Designing a nanobody against a Chloroflexota G domain protein

How does a binder grip oily side chains that lie among charged ones? Covering a hydrophobic patch releases water, which is favorable, but covering the polar groups beside it is costly unless they find new partners. The site on this G domain-containing protein from Chloroflexota poses that problem: a strand carrying leucine and valine, flanked by helices and acidic residues.

Target sequence: MTVGVVGPCGAGKSTLVAGLKKHGIQGKHIAQEHSYVPYMWKRITNPDVLVYLAVSYPVSRIRRTLNWNENEYEEQLRRLEHAREHADLVLDTNPLNEQEVLDKVLEYLSANINPEKVK

Starting nanobody: QVQLVESGGGLVQAGGSLRLSCAVSGRTRRIFDMGWFRQAPGKEREFVATINLFYDKTLYADSVKGRFTISRDTAKNMVFLQMNSLKIEDTALYYCAVSNILRVDPGIEAEQYEYWGQGTQVTVSS

All structures and binding outcomes here are computed, not measured. Numbering runs sequentially along each chain, without an antibody numbering scheme. Substitutions are always in the binder, and target residues are marked as such.

Initially, the binder's CDR3 loop lies along the target strand from L89 to D92, CDR2 rests on a helix around target Y108, and CDR1 reaches target E85. Each variant is compared with the reference, the best design so far.

1. What happens with I to P at position 31, F to Y at 32 and R to K at 103? F32 packs against target L89 and Y108, while I31 and R103 only graze the target. The variant is predicted to weaken binding greatly and has no reliable pose. Proline may distort CDR1, but its effect cannot be separated from the others.

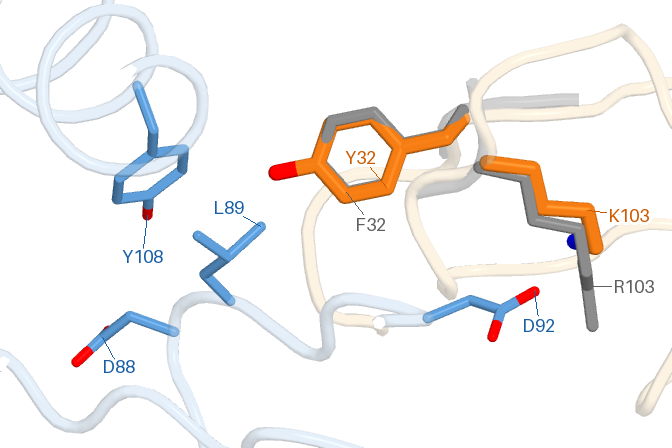
F to Y at 32 and R to K at 103 near target L89, D92 and Y108, with old side chains gray, new ones orange and target residues blue. The close-ups each come from a single predicted structure, whose polar contacts are dashed; the text goes by what most predictions agree on, which may be fewer bonds.

2. How about R to K at position 30, I to G at 31 and L to F at 53? R30 brushes target Y108, N112 and V118, I31 brushes target V118, and L53 has no steady contact. Predicted binding weakens, and the pose becomes uncertain. Such faint contacts explain little, though glycine could loosen the loop.

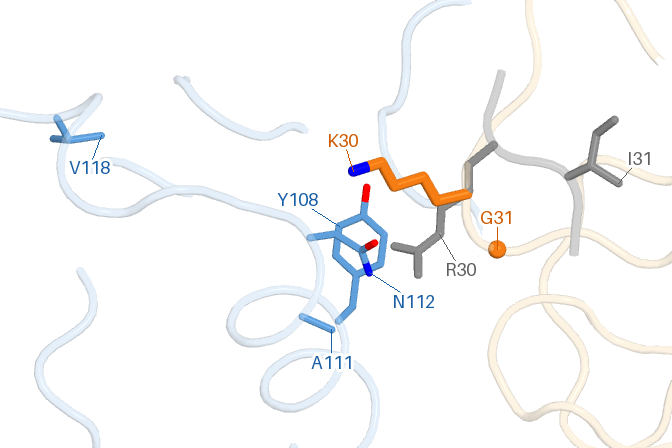
R to K at 30 and I to G at 31 near target Y108, N112 and V118.

3. What follows from I to T at position 31, F to R at 32 and L to F at 102? Alongside the CDR1 contacts already described, L102 packs on target L89 and L91, and its backbone hydrogen-bonds to the backbone of target V90 and D92. Binding is predicted to weaken sharply, with no trustworthy placement. A charge and a bulky ring may both suit this hydrophobic patch poorly.

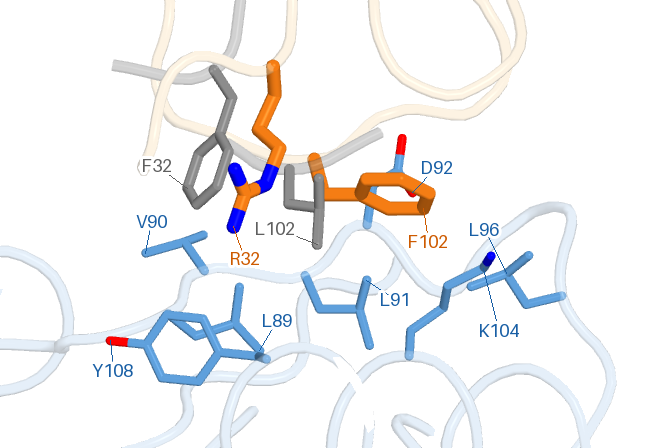
L to F at 102 and F to R at 32 beside target L89, L91 and Y108.

4. What do F to L at position 54 and Y to K at 55 do? In CDR2, F54 lies against target E107, Y108 and A111, and Y55 against target K104. The pair is predicted to weaken binding substantially, leaving the pose unresolved. In this particular reference, losing both rings may remove too much support along the helix.

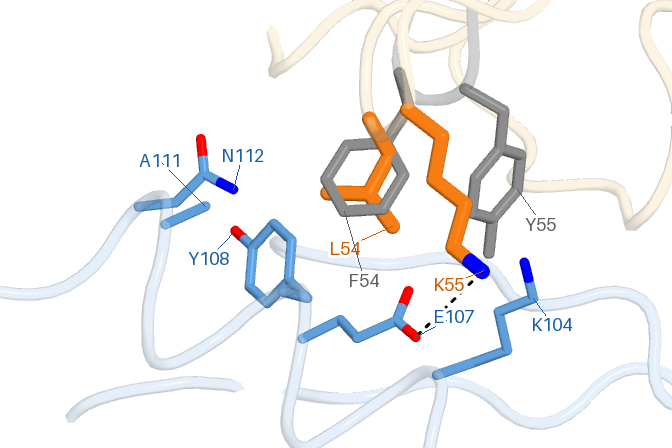
F to L at 54 and Y to K at 55 near target K104, E107 and Y108.

5. Where do F to I at position 32, Y to D at 55, L to H at 102 and R to Q at 103 lead? The first three originals pack against the target strand or helix, and R103 grazes target D92. Modelled binding weakens severely, and no dependable pose emerges. Polar histidine may be a poor partner for the target's leucines, although any of these substitutions could contribute.

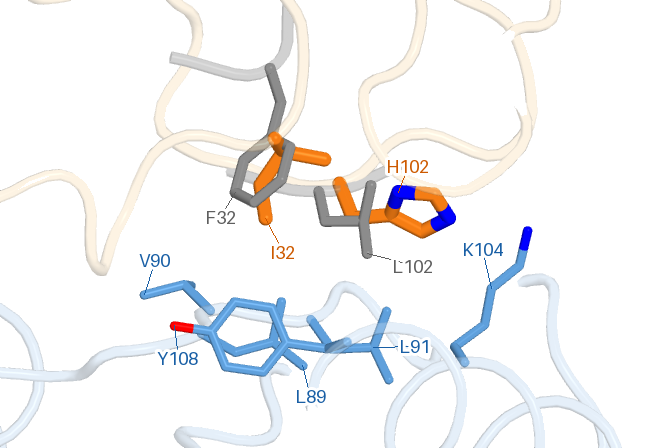
L to H at 102 and F to I at 32 near target L89, L91 and Y108.

6. What comes of F to Q at position 32, I to V at 101 and V to A at 104? The originals pack on target L89 and Y108, V90, and L96, respectively. This variant is predicted to strengthen binding and becomes the reference. Q32 keeps only a light touch, A104 loses steady contact, and V101 packs on target V90 and D92. The pose shifts: R29 releases the backbone of target E85, while R30 hydrogen-bonds to the backbone of target E85 and A87 and packs on target D88. Smaller side chains may let the binder settle differently.

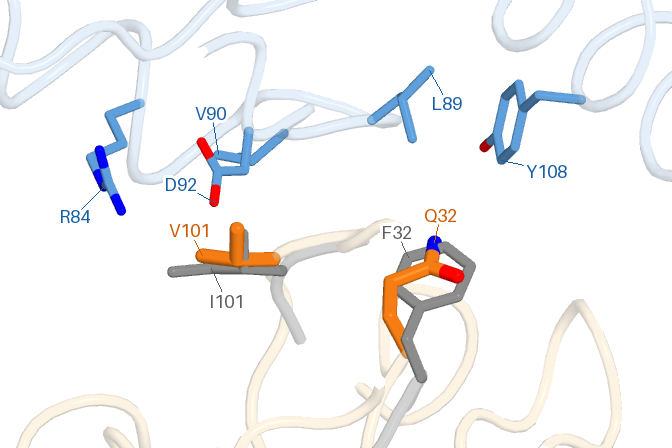
I to V at 101 and F to Q at 32 near target L89, V90, D92 and Y108.

7. How does the binder take R to S at position 29, Y to R at 55 and E to R at 109? Only Y55 has steady contacts, hydrogen-bonding to target K104 and E107 and packing on the former. Predicted binding is about unchanged, so the reference stays. R55 forms a salt bridge with target E107 but approaches the positive target K104, and the two effects may cancel. R30 also stops packing on target D88.

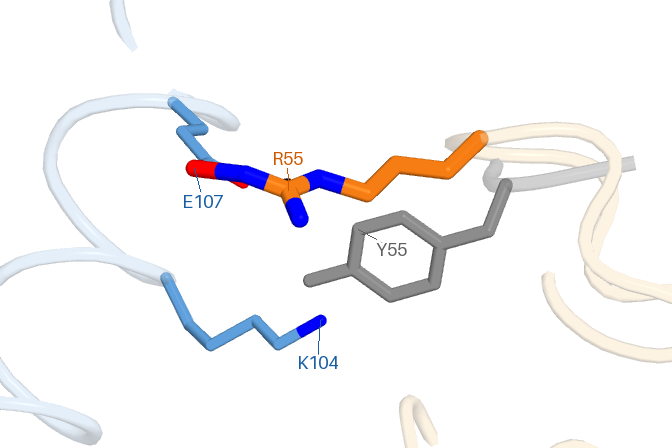
Y to R at 55 beside target K104 and E107.

8. What about F to L at position 54 with N to V at 100? F54 covers target E107, Y108 and A111, and N100 skims target V90. Together they are predicted to strengthen binding, and both are carried forward. L54 keeps target E107 and Y108, while V100 stays peripheral. R30 gains a hydrogen bond to the backbone of target R84 but loses packing on target D88, and Y55 stops packing on target K104. Leucine apparently suffices at 54 in this setting.

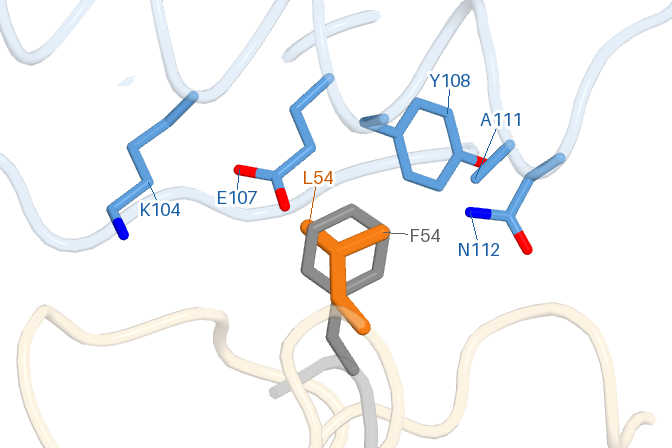
F to L at 54 beside target E107, Y108 and A111.

9. What results from R to Y at position 27, R to N at 30 and L to R at 102? R27 forms a salt bridge with target E85, R30 bonds to the backbone of target R84, E85 and A87, and L102 packs on target L89, L91 and K104. A large weakening of binding is predicted, with no convincing pose. Asparagine probably lacks arginine's reach, and R102 would bring positive charge against leucines and a lysine.

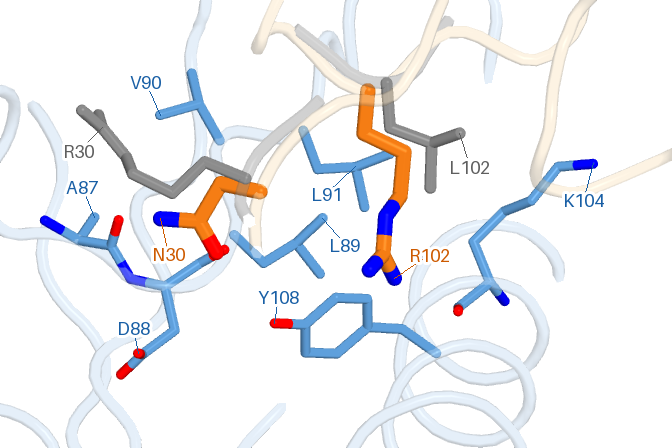
L to R at 102 and R to N at 30, laid onto the reference pose, near target A87, L89, L91 and K104.

10. How do V to A at position 100, L to I at 102 and A to L at 104 fare? L102 sits on the target strand, while V100 skims target V90 and A104 skims target P95 and L96. They are predicted to weaken binding markedly, and the placement is uncertain. All remain hydrophobic, so shape is the likelier cause: isoleucine branches closer to the backbone, and L104 needs more room.

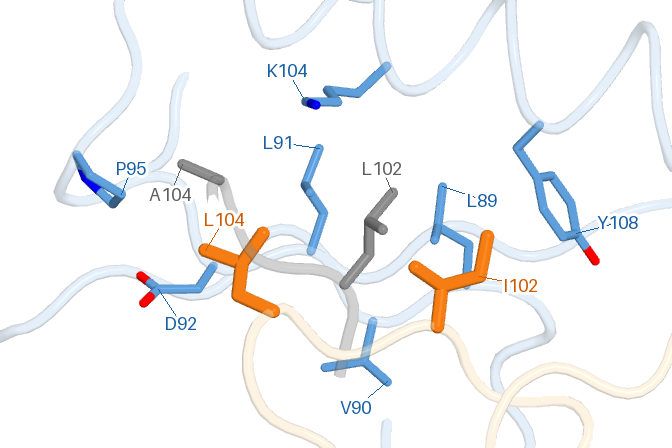
L to I at 102 and A to L at 104 near target L89, L91 and P95.

11. What is the effect of L to H at position 54 and A to F at 104? L54 packs on target E107 and Y108, and A104 lightly meets target P95 and L96. Computed binding is far weaker, without a credible pose. Histidine may pack less well on the helix, or phenylalanine may crowd the target loop.

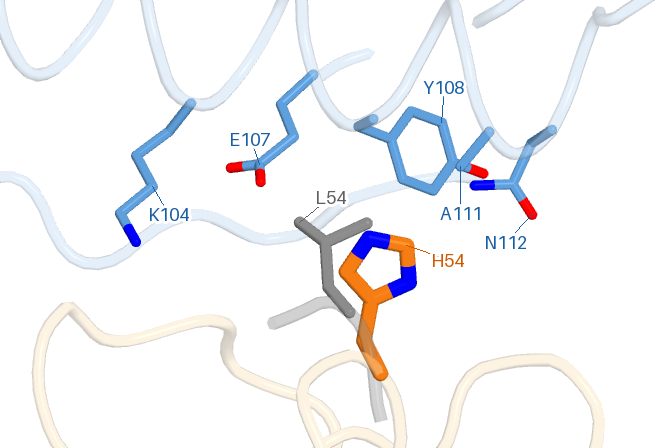
L to H at 54 near target E107 and Y108.

12. And R to M at position 29 with L to Y at 54? R29 has no steady partner here, while L54 rests on target E107 and Y108. The variant is predicted to weaken binding considerably. Yet Y54 keeps that packing, adds target A111 and hydrogen-bonds to the backbone of target E107, while M29 stays out of contact. The contacts do not explain the loss.

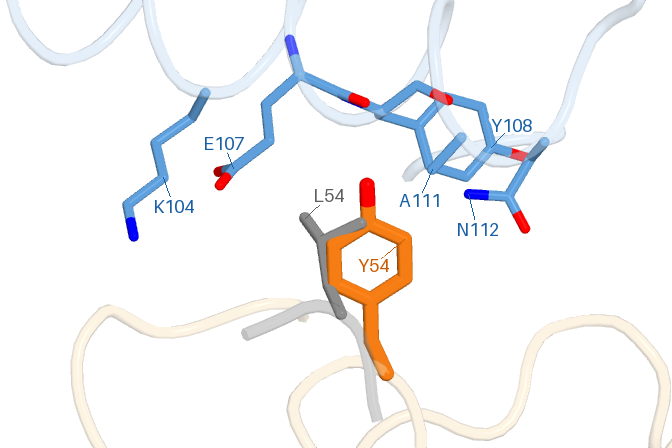
L to Y at 54 beside target E107, Y108 and A111.

13. What do M to V at position 34 and Y to K at 55 bring? M34 makes no steady contact, and Y55 now only brushes target K104 and E107. Binding is predicted to strengthen, making this the reference. V34 stays off the interface, and K55 just reaches target E107, so charge attraction may help. L54 and K55, unfavorable together in variant 4, now coexist, suggesting that their value depends on the surrounding sequence.

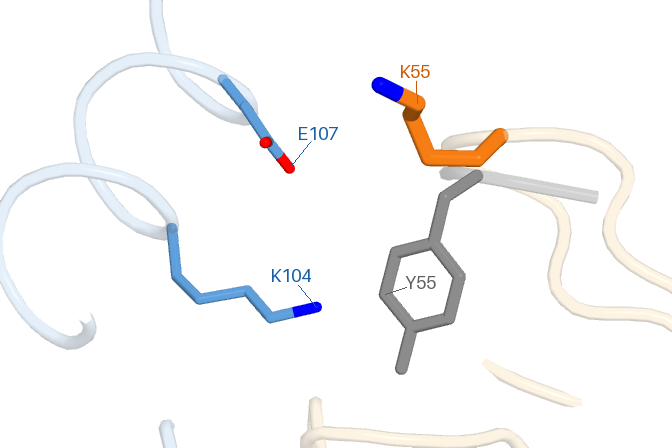
Y to K at 55 near target K104 and E107.

14. What happens with I to V at position 31, D to E at 105, E to R at 109 and E to D at 114? None of the originals steadily touches the target. The set is predicted to strengthen binding and joins the reference. The replacements make no steady contacts either, so any benefit is presumably indirect, through loop shape or overall charge.

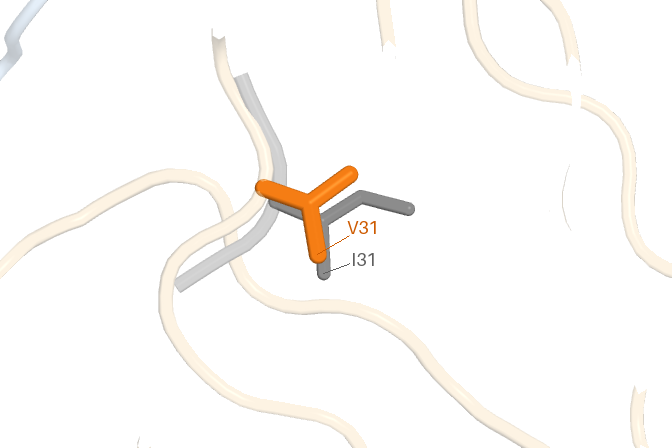
I to V at 31, with no target residue close enough to be drawn.

15. How about R to T at position 27, R to Y at 29 and R to Y at 103? In this reference, R27 bonds to the backbone of target E85 and H86. R29 forms a salt bridge with target D88 and a backbone hydrogen bond to target Y108, while R103 grazes target D92 and K104. Predicted binding weakens drastically, and the pose is in doubt. Removing these arginines probably costs both hydrogen bonds and attraction to the acidic surface.

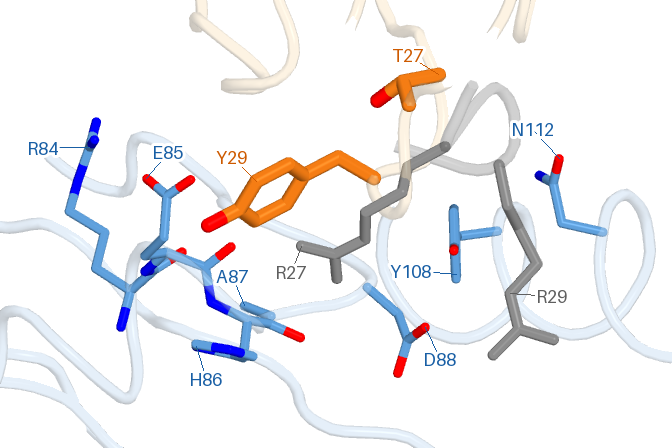
R to Y at 29 and R to T at 27, laid onto the reference pose, near target E85, H86, D88 and Y108.

16. What follows from R to K at position 27 and R to T at 103? R27 holds the backbone of target E85 and H86, and R103 is peripheral. The pair is predicted to weaken binding. K27 has no steady contact, while T103 keeps its light touch on target D92 and K104. Charge alone seems insufficient at 27, where arginine's broad tip can donate hydrogen bonds in several directions.

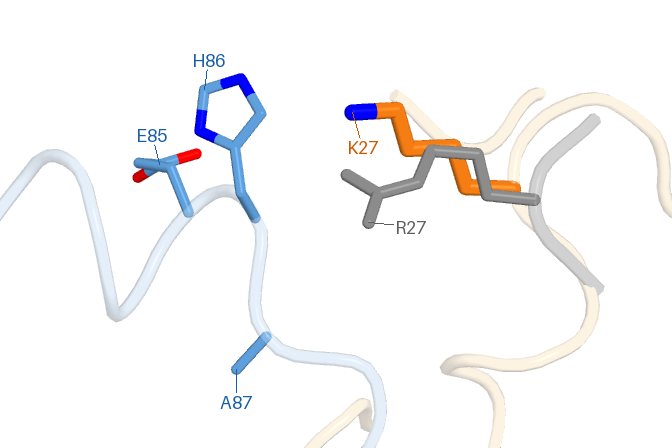
R to K at 27 near target E85, H86 and A87.

17. Where do R to Y at position 27 and A to E at 104 lead? R27 has the same backbone bonds, and A104 grazes target P95, L96 and K104. The prediction is that binding weakens. Y27 hydrogen-bonds to target D88, E104 packs on target L96 and pairs with target K104, D114 pairs with target R84, and R103 packs on target D92. However, L54 leaves the helix, L102 loses target K104, and K55 nears that lysine's like charge. The new salt bridges apparently fail to repay these costs.

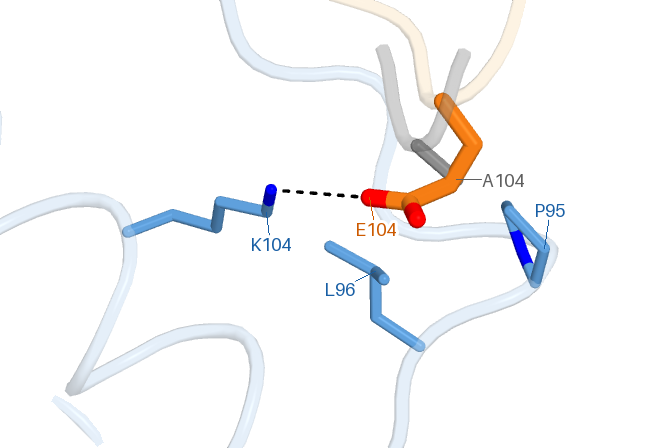
A to E at 104 near target P95, L96 and K104.

18. What comes of R to Y at position 27, R to K at 29, L to Y at 54 and L to W at 102? The arginines hold the target's E85 to D88 stretch, L54 its helix and L102 its strand. This variant is predicted to weaken binding greatly. Y27 merely grazes target D88, and K29 and Y54 lack steady contacts. W102 keeps the backbone bonds and packs on target L91 and K104, but misses target L89. R103 gains packing on target D92 and D114 a salt bridge with target R84, which seems too little to offset the losses.

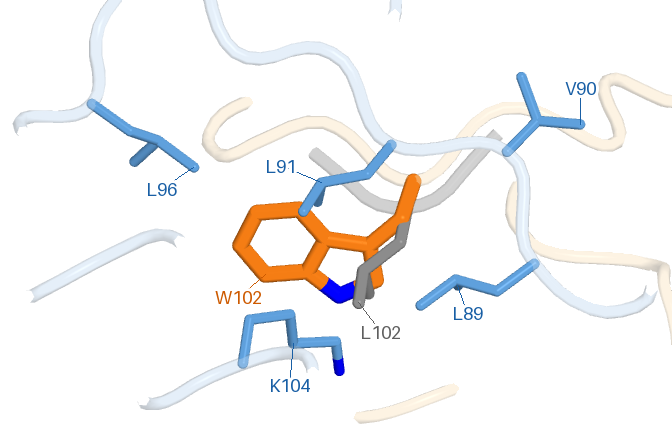
L to W at 102 near target L89, L91 and K104.

The best design is variant 14, which also carries the substitutions of variants 6, 8 and 13. It is predicted to bind far more strongly than the starting nanobody, and its modelled interface is confident.

Final sequence: QVQLVESGGGLVQAGGSLRLSCAVSGRTRRVQDVGWFRQAPGKEREFVATINLLKDKTLYADSVKGRFTISRDTAKNMVFLQMNSLKIEDTALYYCAVSVVLRAEPGIRAEQYDYWGQGTQVTVSS

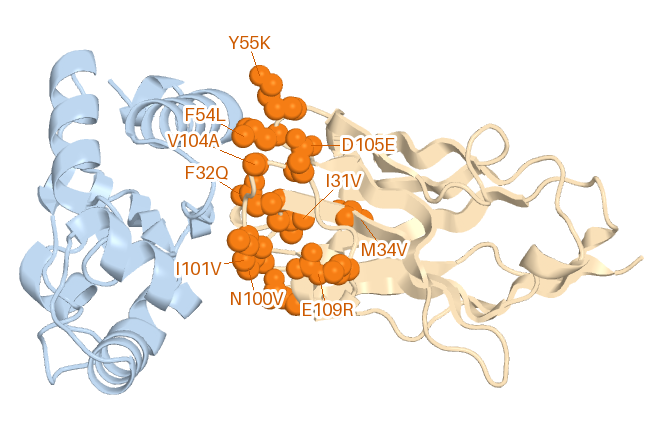
The final complex, with the target pale blue, the binder pale orange and side chains that differ from the start as orange spheres.

The predictions favor a compact hydrophobic center in CDR3. L102 pairs its backbone with target V90 and D92 and packs on target L89, L91 and K104, while V101 covers target V90 and D92. In CDR1 they favor arginines: R27 and R30 hydrogen-bond to the target backbone between R84 and A87, and R29 pairs with target D88. In CDR2 they favor leucine at 54 against target E107 and Y108, with K55 forming a salt bridge to target E107.

The predictions argue against replacing L102 or R27, enlarging A104, or putting histidine or tyrosine at 54. Every variant that does so is predicted to bind more weakly, although each carries other substitutions too. New polar contacts appear worth having only when the packing on the target's strand and helix survives.